Nanobody variants against the RelE-RelB toxin

The target was the toxin of the RelE-RelB toxin-antitoxin system.

Target sequence: MTPGSKLYQIEYIEDVVKNDMPSLSTSAKKLIKKAIEERLMADPIGFGKPLRYSLKGHRRLRVSDYRIVYRIEAETNTVVIIAIKHRKEVYDDF

Starting nanobody, numbered sequentially along the chain: EVQLLESGGGLVQPGGSLRLSCAASGFTIEYYAMSWVRQAPGKGPEWVSGIGPFIDVTYYADSVKGRFTISRDNSKNTLYLQMNSLRAEDTAVYYCAKHRGDNPYSFDFDYRGQGTLVTVSS

Co-folded model of the target and the binder:
């Protein structure tokens, strides 16, 4: 997969922008940005795991010690990021 | 509070280049969609270029593709527009604008600067 292959747009909910992003270290941001660009923008179905229960309809991507929770809006080919959390803030079924 | 200050405009000949800067304060530019919008004398505003939040995904109006490059330096909290191969039609006041949300296609700007004048004249 070439790094420039972008099949999906990315959107972030307000809570991610205001709370999750500022809590990330510079090194964590680098890993997470790379994962979003190379995996979620290219193949969010193939790389992420479907979630259940209260998060049904959402998917999760593991990035080092972090988890990215997102949903796919197929009508607009958009990945909507709803959380970027450290694993200690959530359990593995997240 | 939120402030946006554009600079770098001036008089330039056709075929020339300019780099516009937009110094932002009161918010972290990295986390928001940002745009450049221009307004020529006697015309309405025209969207020129945008950059998405967090990841630097860039967008351009057809009229400027291949000639203009939007970028930002998160460490300086500053947005840039590199303008090459300038034409008379590019003459306008250029504004940087902060989008209200994370959607660079919404054109729902909640703040913009005072603008910087670019004049392209032979």

Nothing here was measured; every structure and outcome is a computed prediction.

1. The first mutant combined I55T in CDR2 with D102S and P104V in CDR3. The binder's Ile55 had rested on target Lys33 and Ile36, and Asp102 on target Tyr12, while Pro104 had no lasting contact. The predicted effect was positive, and all three replacements were carried forward. Thr55 kept both contacts and added target Glu37. Ser102 touched target Glu11 and hydrogen-bonded to the Tyr12 backbone, a possible source of the gain, though no replacement was isolated.

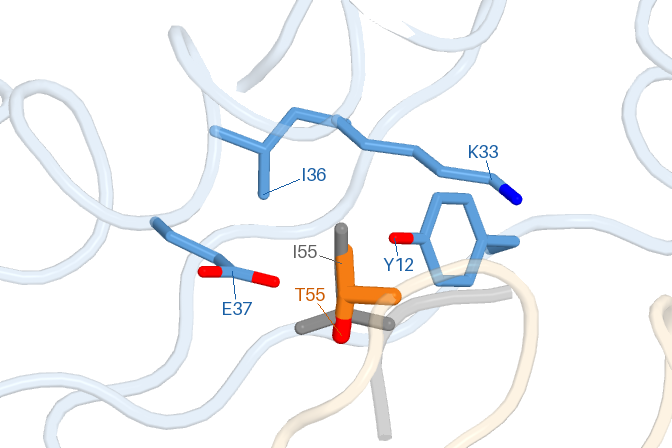
I55T beside target Lys33, Ile36 and Glu37, with the old side chain gray, the new one orange and target residues blue. In every panel, a dashed line is a polar contact in that particular model; the discussion ignores those that don't recur across predictions.

2. T55I restored isoleucine where threonine had touched target Lys33, Ile36 and Glu37. This mutant was a better predicted binder and became the best design so far. Ile55 met the same residues, its larger hydrocarbon surface probably suiting this helix better. The earlier gain therefore lay with D102S, P104V or both.

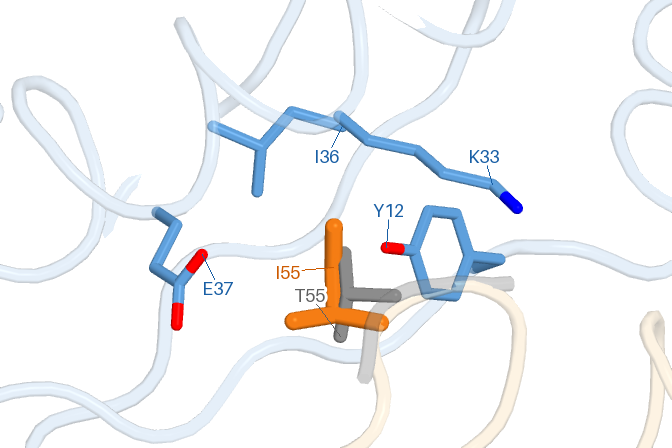
T55I beside target Lys33, Ile36 and Glu37.

3. Y32V, P53L and F54E came together. Binder Tyr32 had touched target Val17, Pro53 had touched target Tyr12, and Phe54 had nestled among target Tyr12, Met21, Lys29, Lys33 and Ile36. The combination was predicted to be severely damaging and was dropped. No reliable bound arrangement emerged. Burying a carboxylate in a largely nonpolar site was a likely cost, although the other replacements may have contributed.

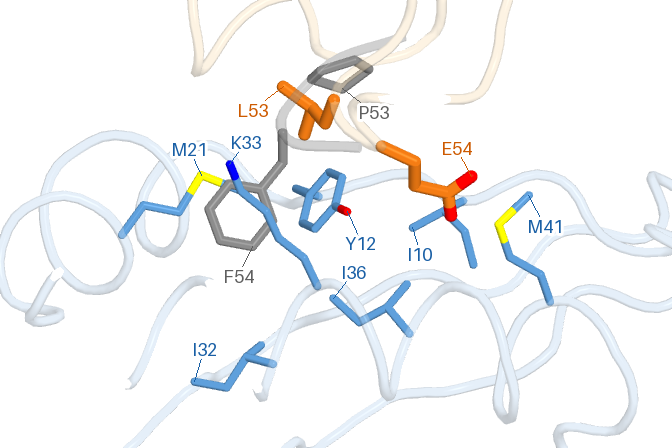
F54E and P53L, superimposed on the earlier pose, near target Tyr12, Met21, Lys33 and Ile36.

4. E30R and F54T replaced the glutamate that formed salt bridges with target Lys29 and Lys33, along with the ring lying between target Tyr12 and the helices. The mutant was a far poorer predicted binder. The nanobody shifted: Arg30 found no stable partner, Thr54 reached only target Met21, and binder Tyr31 lost contact with target Met21 and Pro22 and its hydrogen bond to Lys29. Charge repulsion and lost packing were both plausible causes.

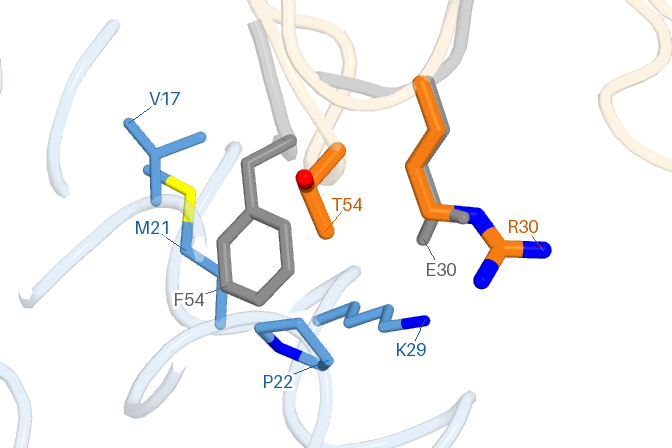
F54T and E30R near target Val17, Met21, Pro22 and Lys29, with the old binder superimposed on the new pose.

5. S102G replaced the serine that hydrogen-bonded to the backbone of target Tyr12. The predicted effect was negative, so serine stayed. Gly102 made no persistent contact, suggesting that the hydrogen bond helped secure CDR3; glycine may also have loosened the loop.

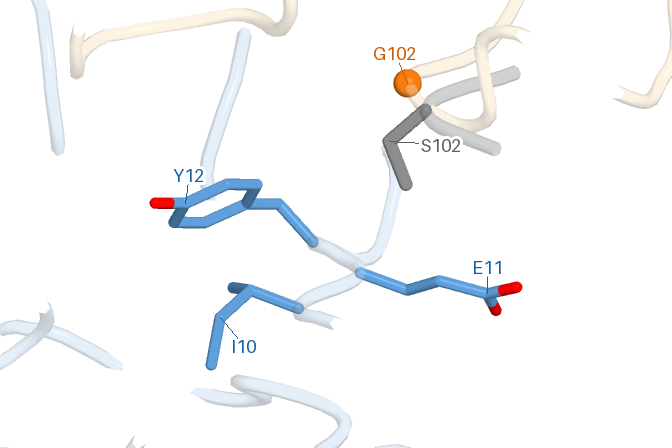
S102G beside target Ile10, Glu11 and Tyr12.

6. E30D shortened the side chain paired with target Lys29 and Lys33 by one methylene group. It was predicted to be strongly damaging. Asp30 retained only the salt bridge to Lys33. Because the charge was unchanged, glutamate's reach appeared to matter for engaging both lysines.

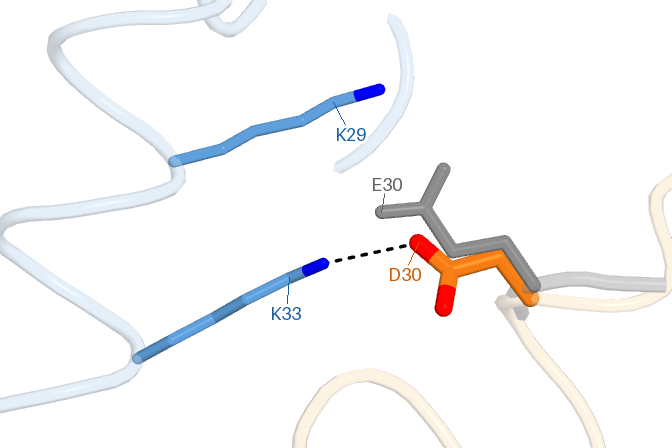
E30D beside target Lys29 and Lys33.

7. P53G and S102D altered the proline lying against target Tyr12 and the serine bonded to that residue's backbone. The predicted effect was sharply negative, and the nanobody could not be placed with confidence. The starting design had accommodated Asp102, so losing proline's packing and rigidity may have contributed, but the two effects were not separated.

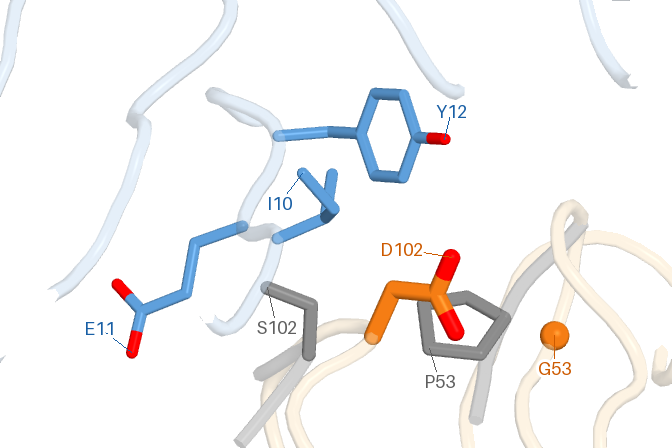
S102D and P53G near target Ile10, Glu11 and Tyr12.

8. E30D, Y32A and Y59L changed the glutamate bridging target Lys29 and Lys33, the tyrosine on target Val17, and a tyrosine without a regular partner. This was a much poorer predicted binder. Asp30 bridged only to Lys33, Ala32 and Leu59 made no lasting contact, and binder Phe54 parted from target Tyr12. E30D had caused a large loss alone, leaving the cost of the other two uncertain.

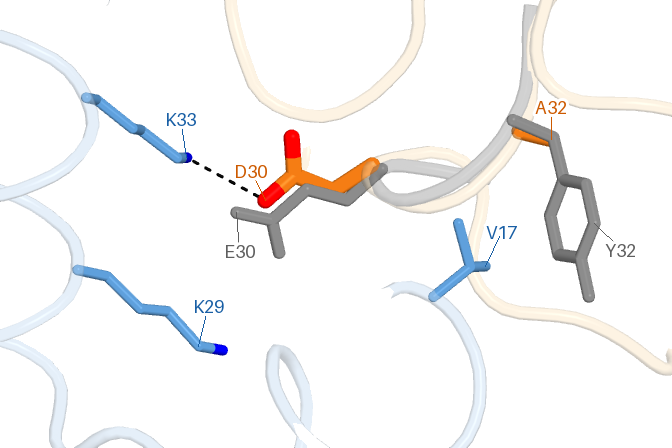
E30D and Y32A near target Val17, Lys29 and Lys33.

9. E30W put a bulky, neutral ring in place of the carboxylate held by target Lys29 and Lys33. The predicted effect was strongly negative. Trp30 did not settle against the target, the pose shifted, and binder Tyr31 again lost its hold on target Met21 and Pro22 and its hydrogen bond to Lys29. The salt bridges had probably helped position CDR1.

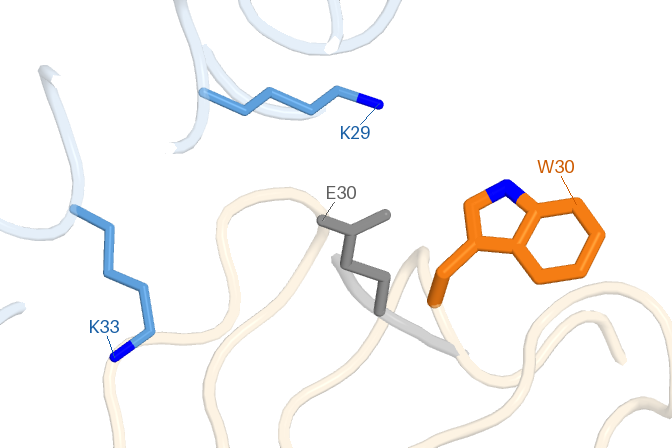
E30W beside target Lys29 and Lys33.

10. I55D introduced an acid where isoleucine had leaned on target Lys33, Ile36 and Glu37. It was predicted to be highly damaging, and no dependable pose was found. Aspartate presumably sacrificed nonpolar packing while bringing a negative charge near Glu37. Together with the threonine result, this pointed to a hydrophobic preference at position 55.

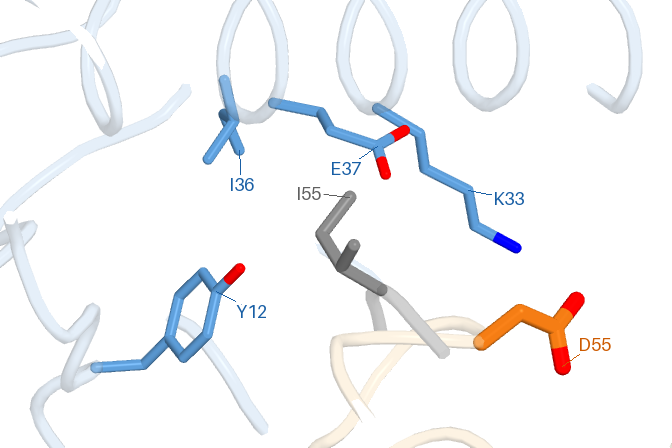
I55D, superimposed on the earlier pose, beside target Lys33, Ile36 and Glu37.

11. Y32V and Y59H replaced two tyrosines, of which only Tyr32 had a consistent partner, target Val17. The mutant was a poorer predicted binder. Neither new residue engaged the target, and binder Tyr31 stopped packing against target Lys29. Valine, like alanine earlier, was probably too short to reach Val17, though an effect of His59 could not be excluded.

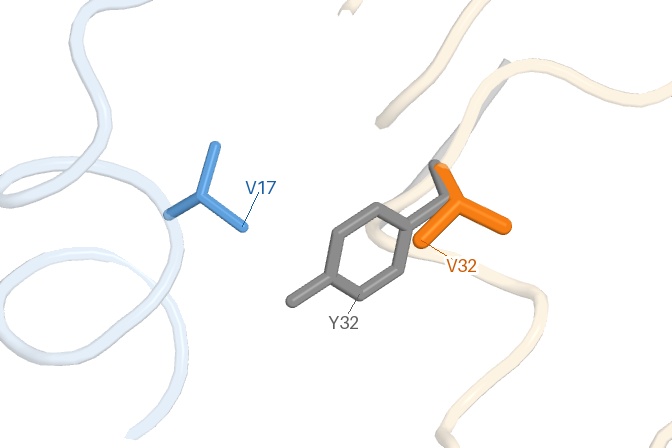
Y32V beside target Val17.

12. E30W was paired with Y105N. Binder Glu30 had bridged target Lys29 and Lys33, whereas Tyr105 had only grazed target Gln9. The pair was predicted to be tolerated, about level with the best design so far, and was not adopted. In a different pose, Trp30 lacked a stable contact while Asn105 hydrogen-bonded to target Gln9 and Glu11. Y105N thus offset the loss seen with E30W alone, perhaps by supporting another way of docking.

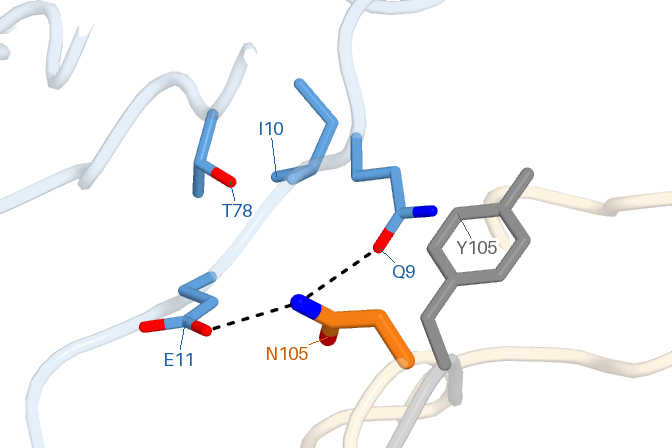
Y105N near target Gln9, Glu11 and Thr78, with the old binder superimposed on the new pose.

13. S102F and Y105M replaced the serine bonded to the target's Tyr12 backbone and the tyrosine brushing its Gln9. The predicted effect was negative. Phe102 lay against target Glu14 and Val17, and Met105 had no regular partner. The new packing apparently did not repay the lost hydrogen bond, although Y105M may have shared the cost.

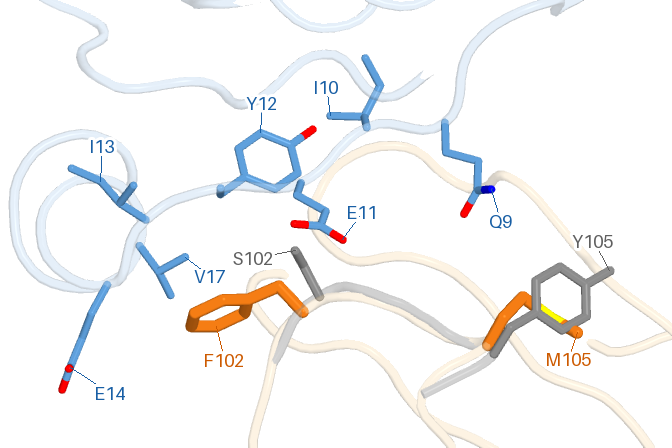
S102F and Y105M near target Gln9, Tyr12, Glu14 and Val17.

14. Y59H and S102Y changed a tyrosine with no lasting contact and, again, the serine bonded to target Tyr12. The pair was predicted to be damaging. His59 remained unengaged, and Tyr102 touched target Val17 without making the backbone bond. Neither aromatic replacement at 102 was tested alone, but both were consistent with a preference for a small hydrogen-bonding residue.

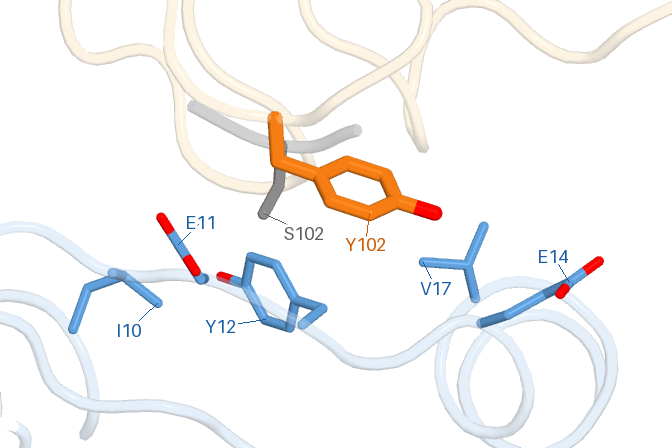
S102Y near target Tyr12, Glu14 and Val17.

15. G52A and N103L were made in the best design so far, still mutant 2. Binder Gly52 had no persistent contact, and Asn103 had hydrogen-bonded to target Glu11. The pair was predicted to be advantageous, and both replacements were kept. Leu103 rested on target Gln9, while Ala52 stayed out of steady contact. Binder Asp56 gained a backbone hydrogen bond with target Glu37, despite the closeness of their like charges. Leucine's packing, a firmer CDR2 or both could have explained the gain.

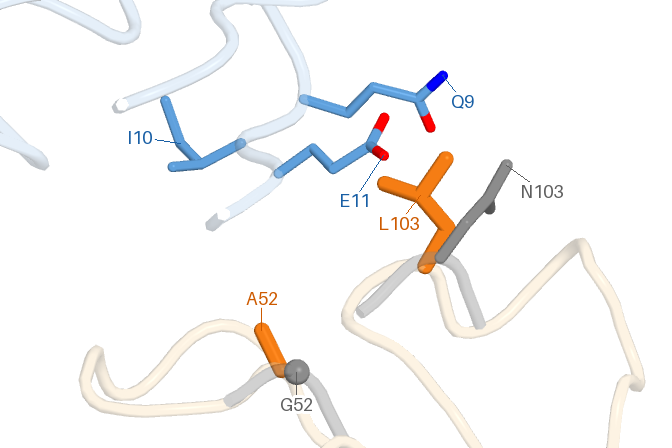
N103L and G52A with target Gln9, Ile10 and Glu11.

16. S102T and L103R came next. Binder Ser102 had touched target Glu11 and bonded to the Tyr12 backbone, and Leu103 had lain on target Gln9. The mutant was a far poorer predicted binder and was set aside. Thr102 kept the backbone bond, and Arg103 touched target Gln9 and Thr78 while forming salt bridges with Glu11 and Glu73. These seemingly favorable contacts did not explain the loss.

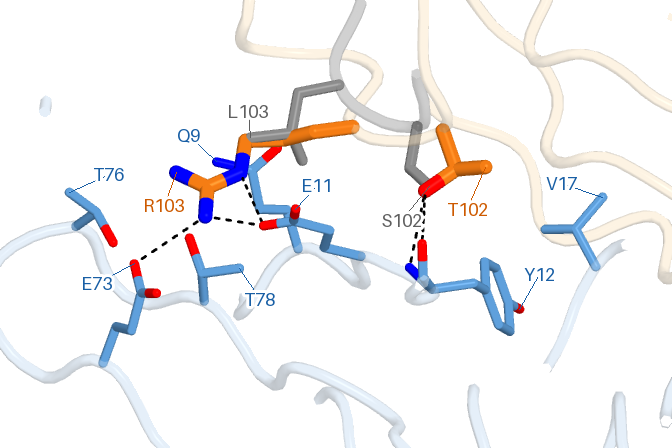
L103R and S102T near target Gln9, Glu11, Tyr12, Glu73 and Thr78.

17. L103V shortened the side chain resting on target Gln9. The predicted effect was strongly negative. Val103 touched target Glu11 instead. Its shorter reach, or branching close to the backbone, may have suited the loop poorly; hydrophobicity alone seemed insufficient.

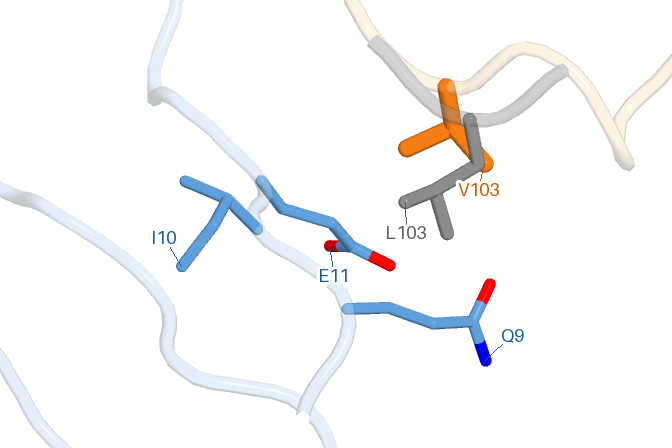
L103V beside target Gln9, Ile10 and Glu11.

Mutant 15 was the best overall and a far better predicted binder than the start, with a confidently modelled interface. It carried G52A, D102S, N103L and P104V.

Final sequence: EVQLLESGGGLVQPGGSLRLSCAASGFTIEYYAMSWVRQAPGKGPEWVSGIAPFIDVTYYADSVKGRFTISRDNSKNTLYLQMNSLRAEDTAVYYCAKHRGSLVYSFDFDYRGQGTLVTVSS

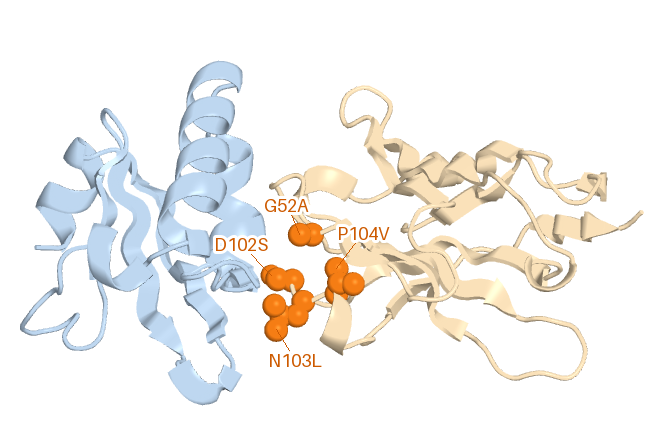
The final complex, with the target pale blue, the binder pale orange and side chains that differ from the start as orange spheres.

The predictions favored a nonpolar center in CDR2: Pro53 against target Tyr12, the Phe54 ring among target Tyr12, Met21, Lys29, Lys33 and Ile36, and hydrophobic Ile55 along the helix bearing Ile36. In CDR1 they favored glutamate at 30, long enough to bridge target Lys29 and Lys33, and tyrosine at 32 to reach target Val17. Binder Tyr31 and Val57 also contacted the target but were never varied. In CDR3, the preference was for a small serine at 102, bonded to the target's Tyr12 backbone, and leucine at 103 against its Gln9. The predictions disfavored polar or charged residues in the nonpolar center, glycine or bulky rings at 102, valine at 103 and, in this pose, every replacement tried for Glu30.